How does a small helical protein grip a surface rich in positive charge? This site, on the ATP-binding domain of the RNA helicase CrhR from Synechocystis, mixes arginines and a lysine with exposed nonpolar side chains. Arginine offers a charged tip for salt bridges and a long stem to pack against, so a binder has both charge and shape to match.

The target: IPLLLSGRDMLAQSQTGTGKTAAFALPLMDRIDPEGDLQALILTPTRELAQQVAEAMKDFSHERRLFILNVYGGQSIERQIRSLERGVQIVVGTPGRVIDLIDRKKLKLETIQWVVLDEADEMLSMGFIDDVKTILRKTPPTRQTACFSATMPREIKELVNQFLNDPALV

The starting binder, an 86-residue minibinder: MSEIDRRAAELLAEVKAEIEAGNDEDLMEELLAQAGDEEFFRVVERLFDQLLRAIDDDDEDELLFDAFFFVRDLFYEAKRRRRRRR

Here is the predicted structure of the unmutated complex.
Amino acid sequence: IPLLLSGRDMLAQSQTGTGKTAAFALPLMDRIDPEGDLQALILTPTRELAQQVAEAMKDFSHERRLFILNVYGGQSIERQIRSLERGVQIVVGTPGRVIDLIDRKKLKLETIQWVVLDEADEMLSMGFIDDVKTILRKTPPTRQTACFSATMPREIKELVNQFLNDPALV
Amino acid sequence: MSEIDRRAAELLAEVKAEIEAGNDEDLMEELLAQAGDEEFFRVVERLFDQLLRAIDDDDEDELLFDAFFFVRDLFYEAKRRRRRRR
Repeated sequence: IPLLLSGRDMLAQSQTGTGKTAAFALPLMDRIDPEGDLQALILTPTRELAQQVAEAMKDFSHERRLFILNVYGGQSIERQIRSLERGVQIVVGTPGRVIDLIDRKKLKLETIQWVVLDEADEMLSMGFIDDVKTILRKTPPTRQTACFSATMPREIKELVNQFLNDPALV
Repeated sequence: MSEIDRRAAELLAEVKAEIEAGNDEDLMEELLAQAGDEEFFRVVERLFDQLLRAIDDDDEDELLFDAFFFVRDLFYEAKRRRRRRR
């Protein structure tokens, strides 16, 4: 948690389901401007994890008045587009739907200041790693990036080498 | 149910009705004229906090989503006007 407040990129090797949402959500909740544009993107491998992360962040953020939008497949893309047009501060979603919204020019990432990759090895195992790279290329190079992964196969190490800047290792 | 919760529910019902009628811009003007009323602002604040917790990405209640954005706009504009009063 203190490392995310330092402004450094972070690579954390952590067990799934160990409360890691609080580890990234609490620092972000302190930094995000509730009247600002889209500022944070959290990528997860599954709809279920995206829902869990967003729900936990809503519980942590009740005094901050942040609008957190889930974007994942299996629901109306029109609802997500309407929410994005009205303004959100945080997007939590799966790589495929995020790419779809980017391709439709409905999700623009130039204002993103923080990216979290949650369960990066699982996103790799589900075939999303190239989508994750595409998404990261659309975010500003000045972003702070945190990567959470239980395992560190070569492809995750390559992602970290390419997209994180001098990351703190946890 | 508290008096503020009752008034929040009444405000939500009015917002939903006026959105459906296409009168939401006129309603926004009317409600912002009340921004200086402390009790009214607390009702708006309560409703915004309730809606922020209640909205769900999978919820098919499109009117509730529209109401949420209306109330968010109302809250922040009312807050801005209150800060400028002397």

Every structure and every effect on binding here comes from computation, not experiment. The binder faces the target with helix 3, helix 4 and the loop between them. Each variant alters the template, the best design so far, and is compared with it.

What does D59N do in the binder's loop?

Prediction: binding is unchanged, and the template stays. Both residues hydrogen-bond to target R79 through the backbone, which may explain why the charge is dispensable.

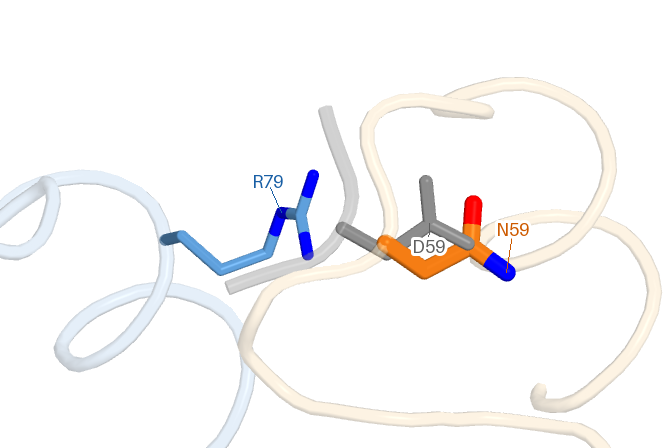
D59N beside target R79, with the old side chain gray, the new one orange and the target's residues blue. Throughout, dashed lines are the polar contacts of just the one model drawn; only those that persist from model to model count as bonds in the text.

How does F69H, in helix 4, fare?

Prediction: it is expected to hurt, and is dropped. Phenylalanine lies against target F67, S83 and R86. Histidine gains a backbone hydrogen bond to R86 but leaves S83, and its smaller, polar ring probably suits this patch less well.

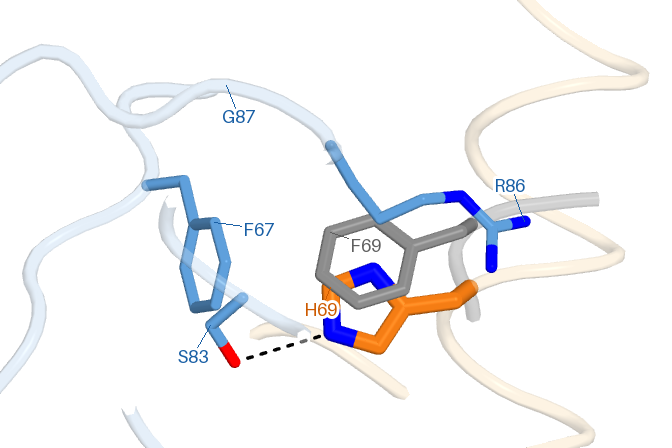
F69H with target F67, S83, R86 and G87.

What about F65L, a turn earlier?

Prediction: the variant is far more likely to bind, by the model, and becomes the template. Leucine packs against target R79, as phenylalanine did. Elsewhere, binder R53 gains a salt bridge to target D59, and binder D56 a backbone hydrogen bond to R79. Perhaps the smaller side chain lets the helices settle differently.

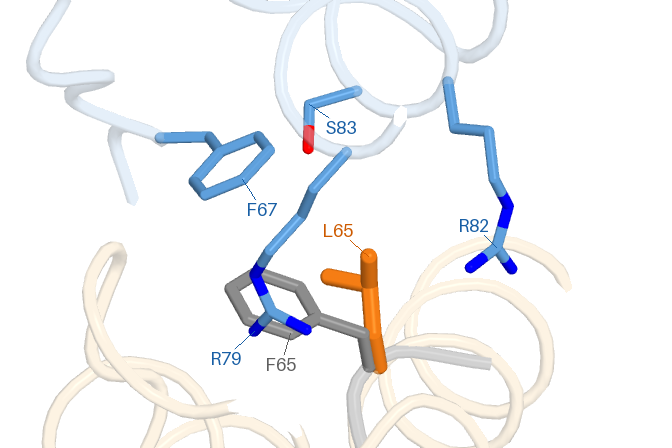
F65L with target F67, R79, R82 and S83.

What follows from I55V in helix 3?

Prediction: binding is improved, and the change is carried forward. A backbone hydrogen bond to target K58 goes, and valine only grazes F67 and R79. Binder L52 and R53 now pack on target H62, and binder E62 on R82, while R53's salt bridge and binder D58's bonds to Q51 and Y72 disappear. The benefit may lie in this repositioning.

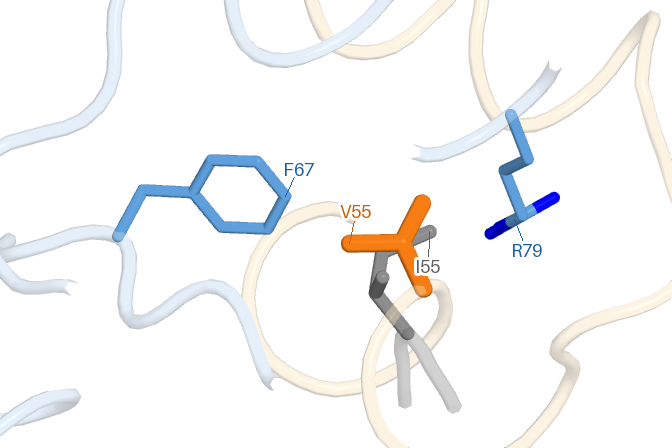
I55V near target F67 and R79.

What happens with E62R+F69L+F75V, all in helix 4?

Prediction: the set is strongly deleterious, and is discarded. Binder position 62 swaps salt bridges to target R79 and R82 for a like charge beside R82. L69 packs on R82 and R86 but loses F67 and S83, and V75 lacks phenylalanine's contact with R65. Any of these could contribute.

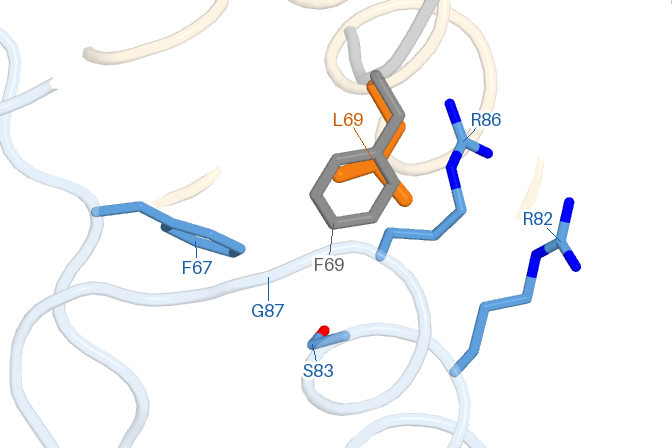
F69L, one of this variant's changes, with target F67, R82, S83, R86 and G87.

Does D66E in helix 4 make a difference?

Prediction: it is neutral, so the template stands. The longer acid pairs with target R86 as well as R82, while binder E62 stops packing on R82. An added salt bridge need not mean a net gain.

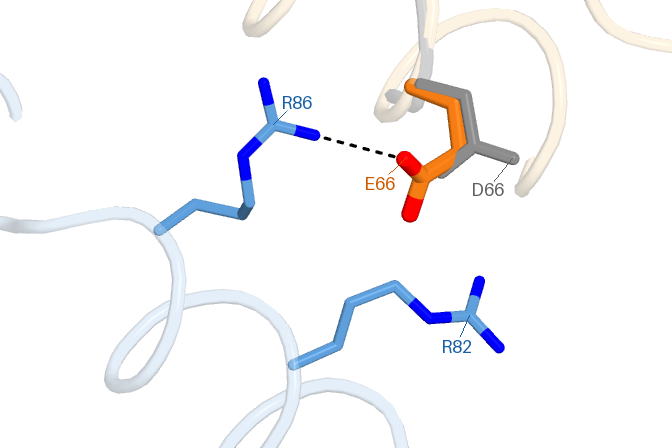
D66E with target R82 and R86.

What does R72I do further along helix 4?

Prediction: it is expected to reduce affinity sharply, and is rejected. The arginine hydrogen-bonds to the backbone of target R86 and G87, which an isoleucine side chain cannot do. The variant cannot be placed reliably on the target, so that explanation remains an inference.

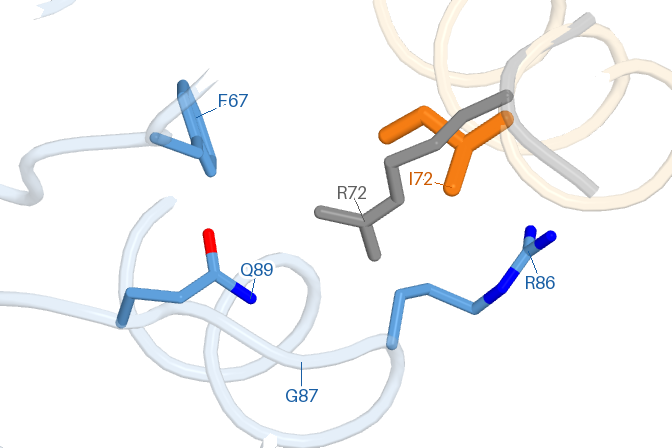
R72I laid onto the template's pose, near target F67, R86, G87 and Q89.

How about L52K+E62Q+R72E, spanning both helices?

Prediction: the variant is much less likely to bind, by the model, and is set aside. In the template, L52 packs on target H62, R65 and F67, E62 pairs with R79 and R82, and R72 bonds to the target's backbone. All change in chemistry at once, and with no trustworthy structure the blame cannot be divided.

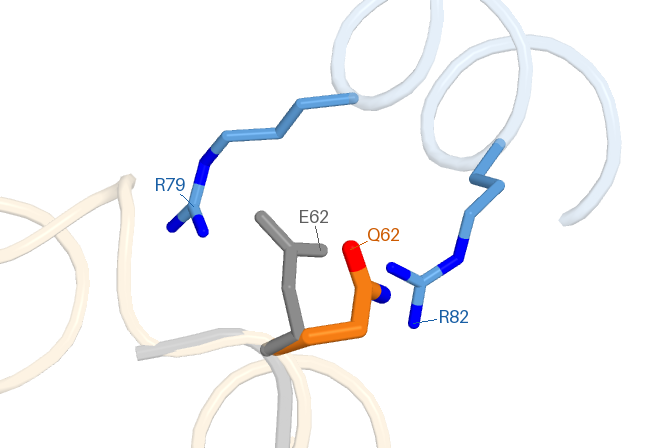
E62Q, from this variant laid onto the template's pose, near target R79 and R82.

What comes of D49E in helix 3?

Prediction: binding is reduced, and aspartate stays. Either acid forms a salt bridge with target R65. Binder E62 loses its packing on R82, but that also happens with the neutral D66E, so the contacts leave this result unexplained.

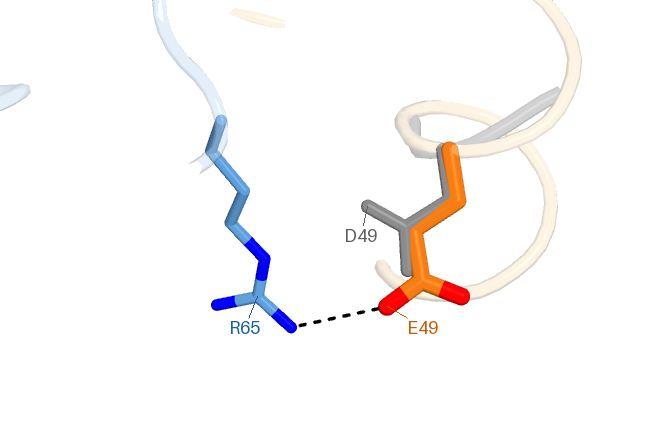
D49E beside target R65.

And E45W, one turn back?

Prediction: it is expected to hurt badly, and is not kept. Tryptophan still packs on target R65 but cannot replace glutamate's salt bridge, and binder F75 loses contact with R65. Both the missing charge and the added bulk may count.

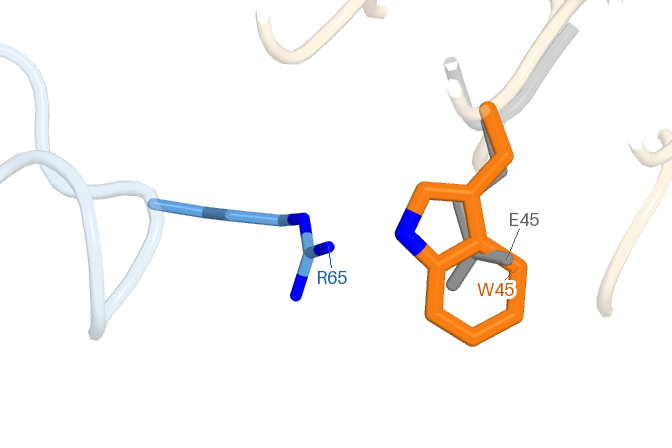
E45W beside target R65.

What is the effect of D73G in helix 4?

Prediction: binding is about the same, and the template is retained. The salt bridge to target R86 vanishes, while binder D59 gains a hydrogen bond to Q75. This bridge appears expendable, perhaps because exposed charges are nearly as well served by water.

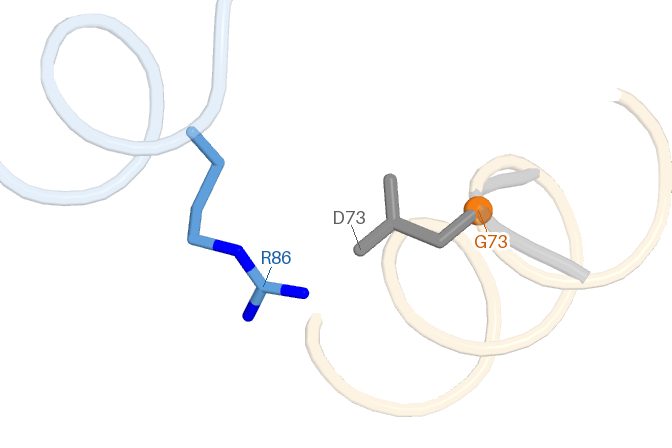
D73G beside target R86.

Where does F69Y leave the binder?

Prediction: it is strongly deleterious, so phenylalanine remains. Tyrosine keeps the packing on target F67, S83 and R86, and gains a hydrogen bond to S83 while a backbone bond to R86 is lost. The hydroxyl may cost more in crowding or lost hydration than its bond repays.

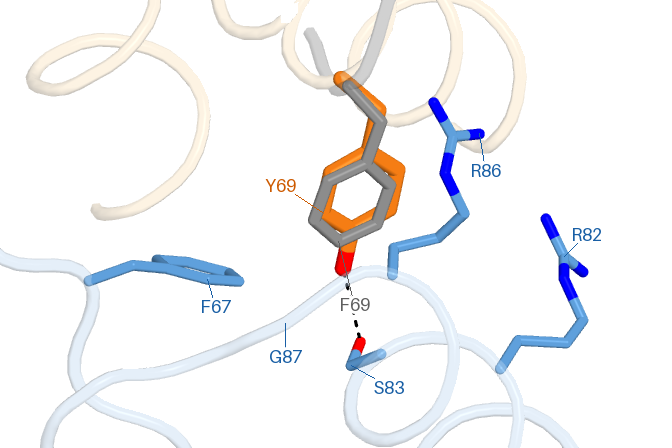
F69Y with target F67, R82, S83, R86 and G87.

What do D56H+D57A+D66E do together?

Prediction: they are expected to enhance affinity, and this variant becomes the template. In helix 3, D56 only hydrogen-bonds to target H62. Histidine keeps that bond, packs on K58, H62, F67 and I68, and adds backbone hydrogen bonds with K58 and I68. A57 gives up a salt bridge to K58. E66 again reaches R86, and binder E62 leaves R82. Since D66E alone is neutral, the gain probably comes from helix 3, though its changes are not separated.

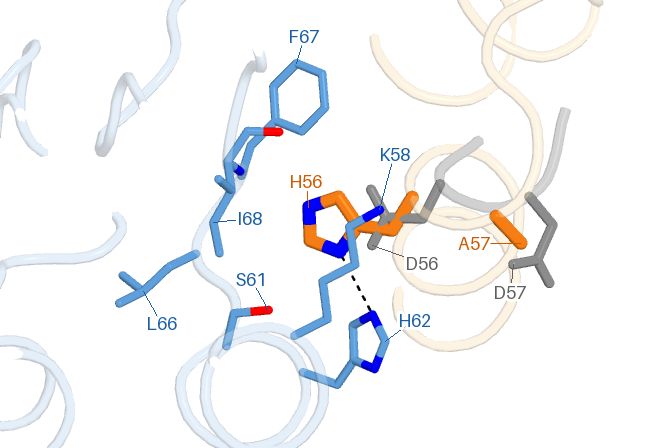
D56H and D57A with target K58, S61, H62, L66, F67 and I68.

How does E45N+E62D+L65I compare?

Prediction: binding is reduced, and the template holds. N45 trades the salt bridge to target R65 for hydrogen bonds. D62 pairs with R79 and R82, where E62 only brushed R79. I65 still packs on R79, but binder D58 and D59 lose their backbone bonds to it. The losses seem to outweigh the new bridges, with no single change identifiable as the cause.

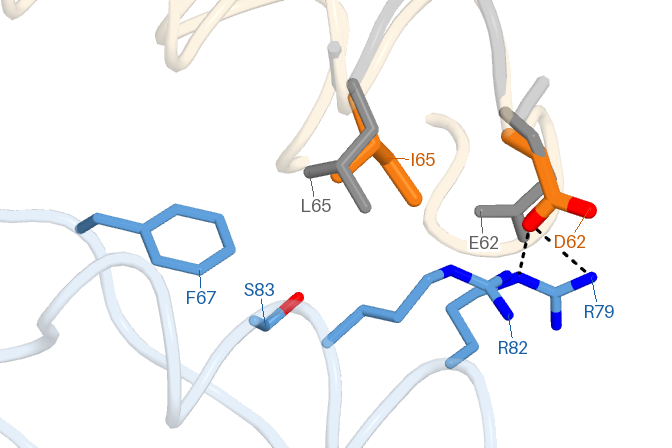
L65I and E62D with target F67, R79, R82 and S83.

What does F69H do on the present template?

Prediction: it is again deleterious, and is dropped. Histidine now keeps all of phenylalanine's packing partners and hydrogen-bonds to target S83 and R86, though binder E66 loses its bridge to R86. As with tyrosine, added polarity seems unwelcome here.

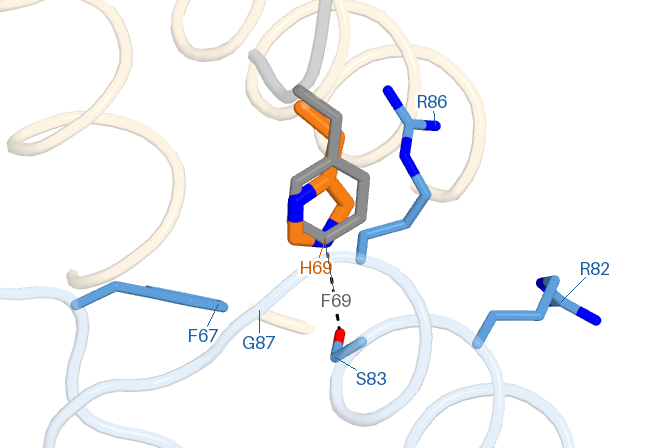
F69H with target F67, R82, S83, R86 and G87.

What about L52T in helix 3?

Prediction: the variant is less likely to bind, by the model, so leucine stays. Leucine spans target H62, R65, L66 and F67, whereas the shorter, polar threonine just grazes L66. Binder H56 also loses its hold on H62 and its backbone bond to K58, suggesting that L52 helps seat its neighbor.

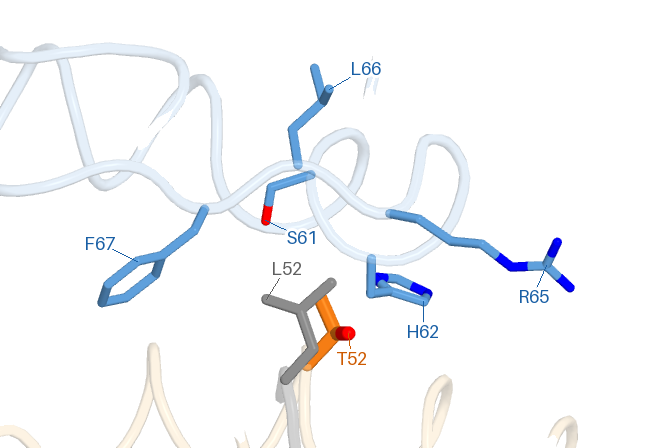
L52T with target S61, H62, R65, L66 and F67.

And what does H56V do, a turn along the same helix?

Prediction: it is expected to reduce affinity greatly, and histidine is kept. Valine loses the packing and hydrogen bonds across target K58, H62, F67 and I68, and merely skims R79. Histidine's ring, which can both pack and hydrogen-bond, seems well matched to this mixed surface.

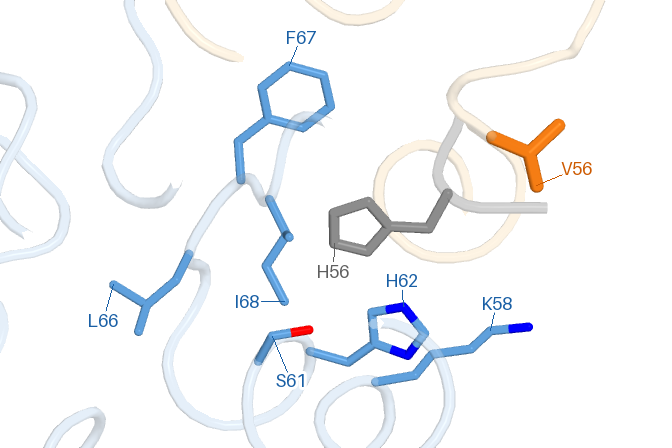
H56V with target K58, S61, H62, L66, F67 and I68.

The best design overall carries I55V+D56H+D57A+F65L+D66E. By the model, it is far more likely to bind than the starting design, and its interface is predicted with confidence.

Its sequence: MSEIDRRAAELLAEVKAEIEAGNDEDLMEELLAQAGDEEFFRVVERLFDQLLRAVHADDEDELLLEAFFFVRDLFYEAKRRRRRRR

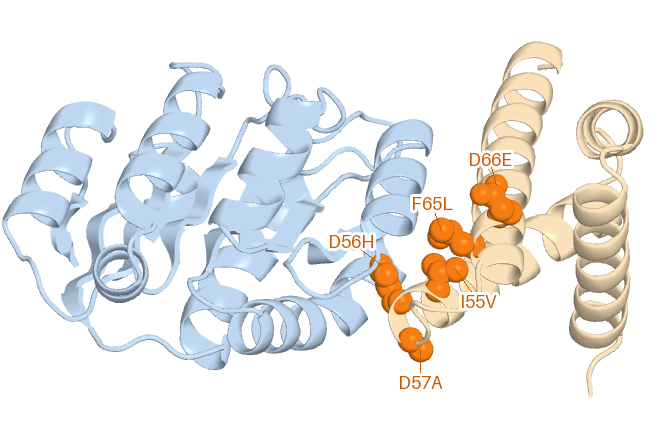
The final complex, target pale blue and binder pale orange, with side chains that differ from the start as orange spheres.

So what does this target want from a binder? In helix 3, the predictions favor leucine at 52 and histidine at 56, covering target H62 and F67, with a compact valine at 55. Around target R65 they favor glutamate at 45 and aspartate at 49, alongside the packing of binder F48 and F75. In helix 4 they favor leucine at 65 against target R79, phenylalanine at 69 against F67, S83 and R86, and arginine at 72 to bond with the target's backbone. The binder's charges at 59 and 73 appear optional, and either acid serves at 66.

The predictions argue against polar rings at 69, short side chains at 52 or 56, tryptophan at 45 and loss of the arginine at 72. A positive charge at 62, facing target R82, is also suspect, though it appears only alongside other changes. Even on this basic surface, the predictions favor well-fitted side chains over simply adding salt bridges.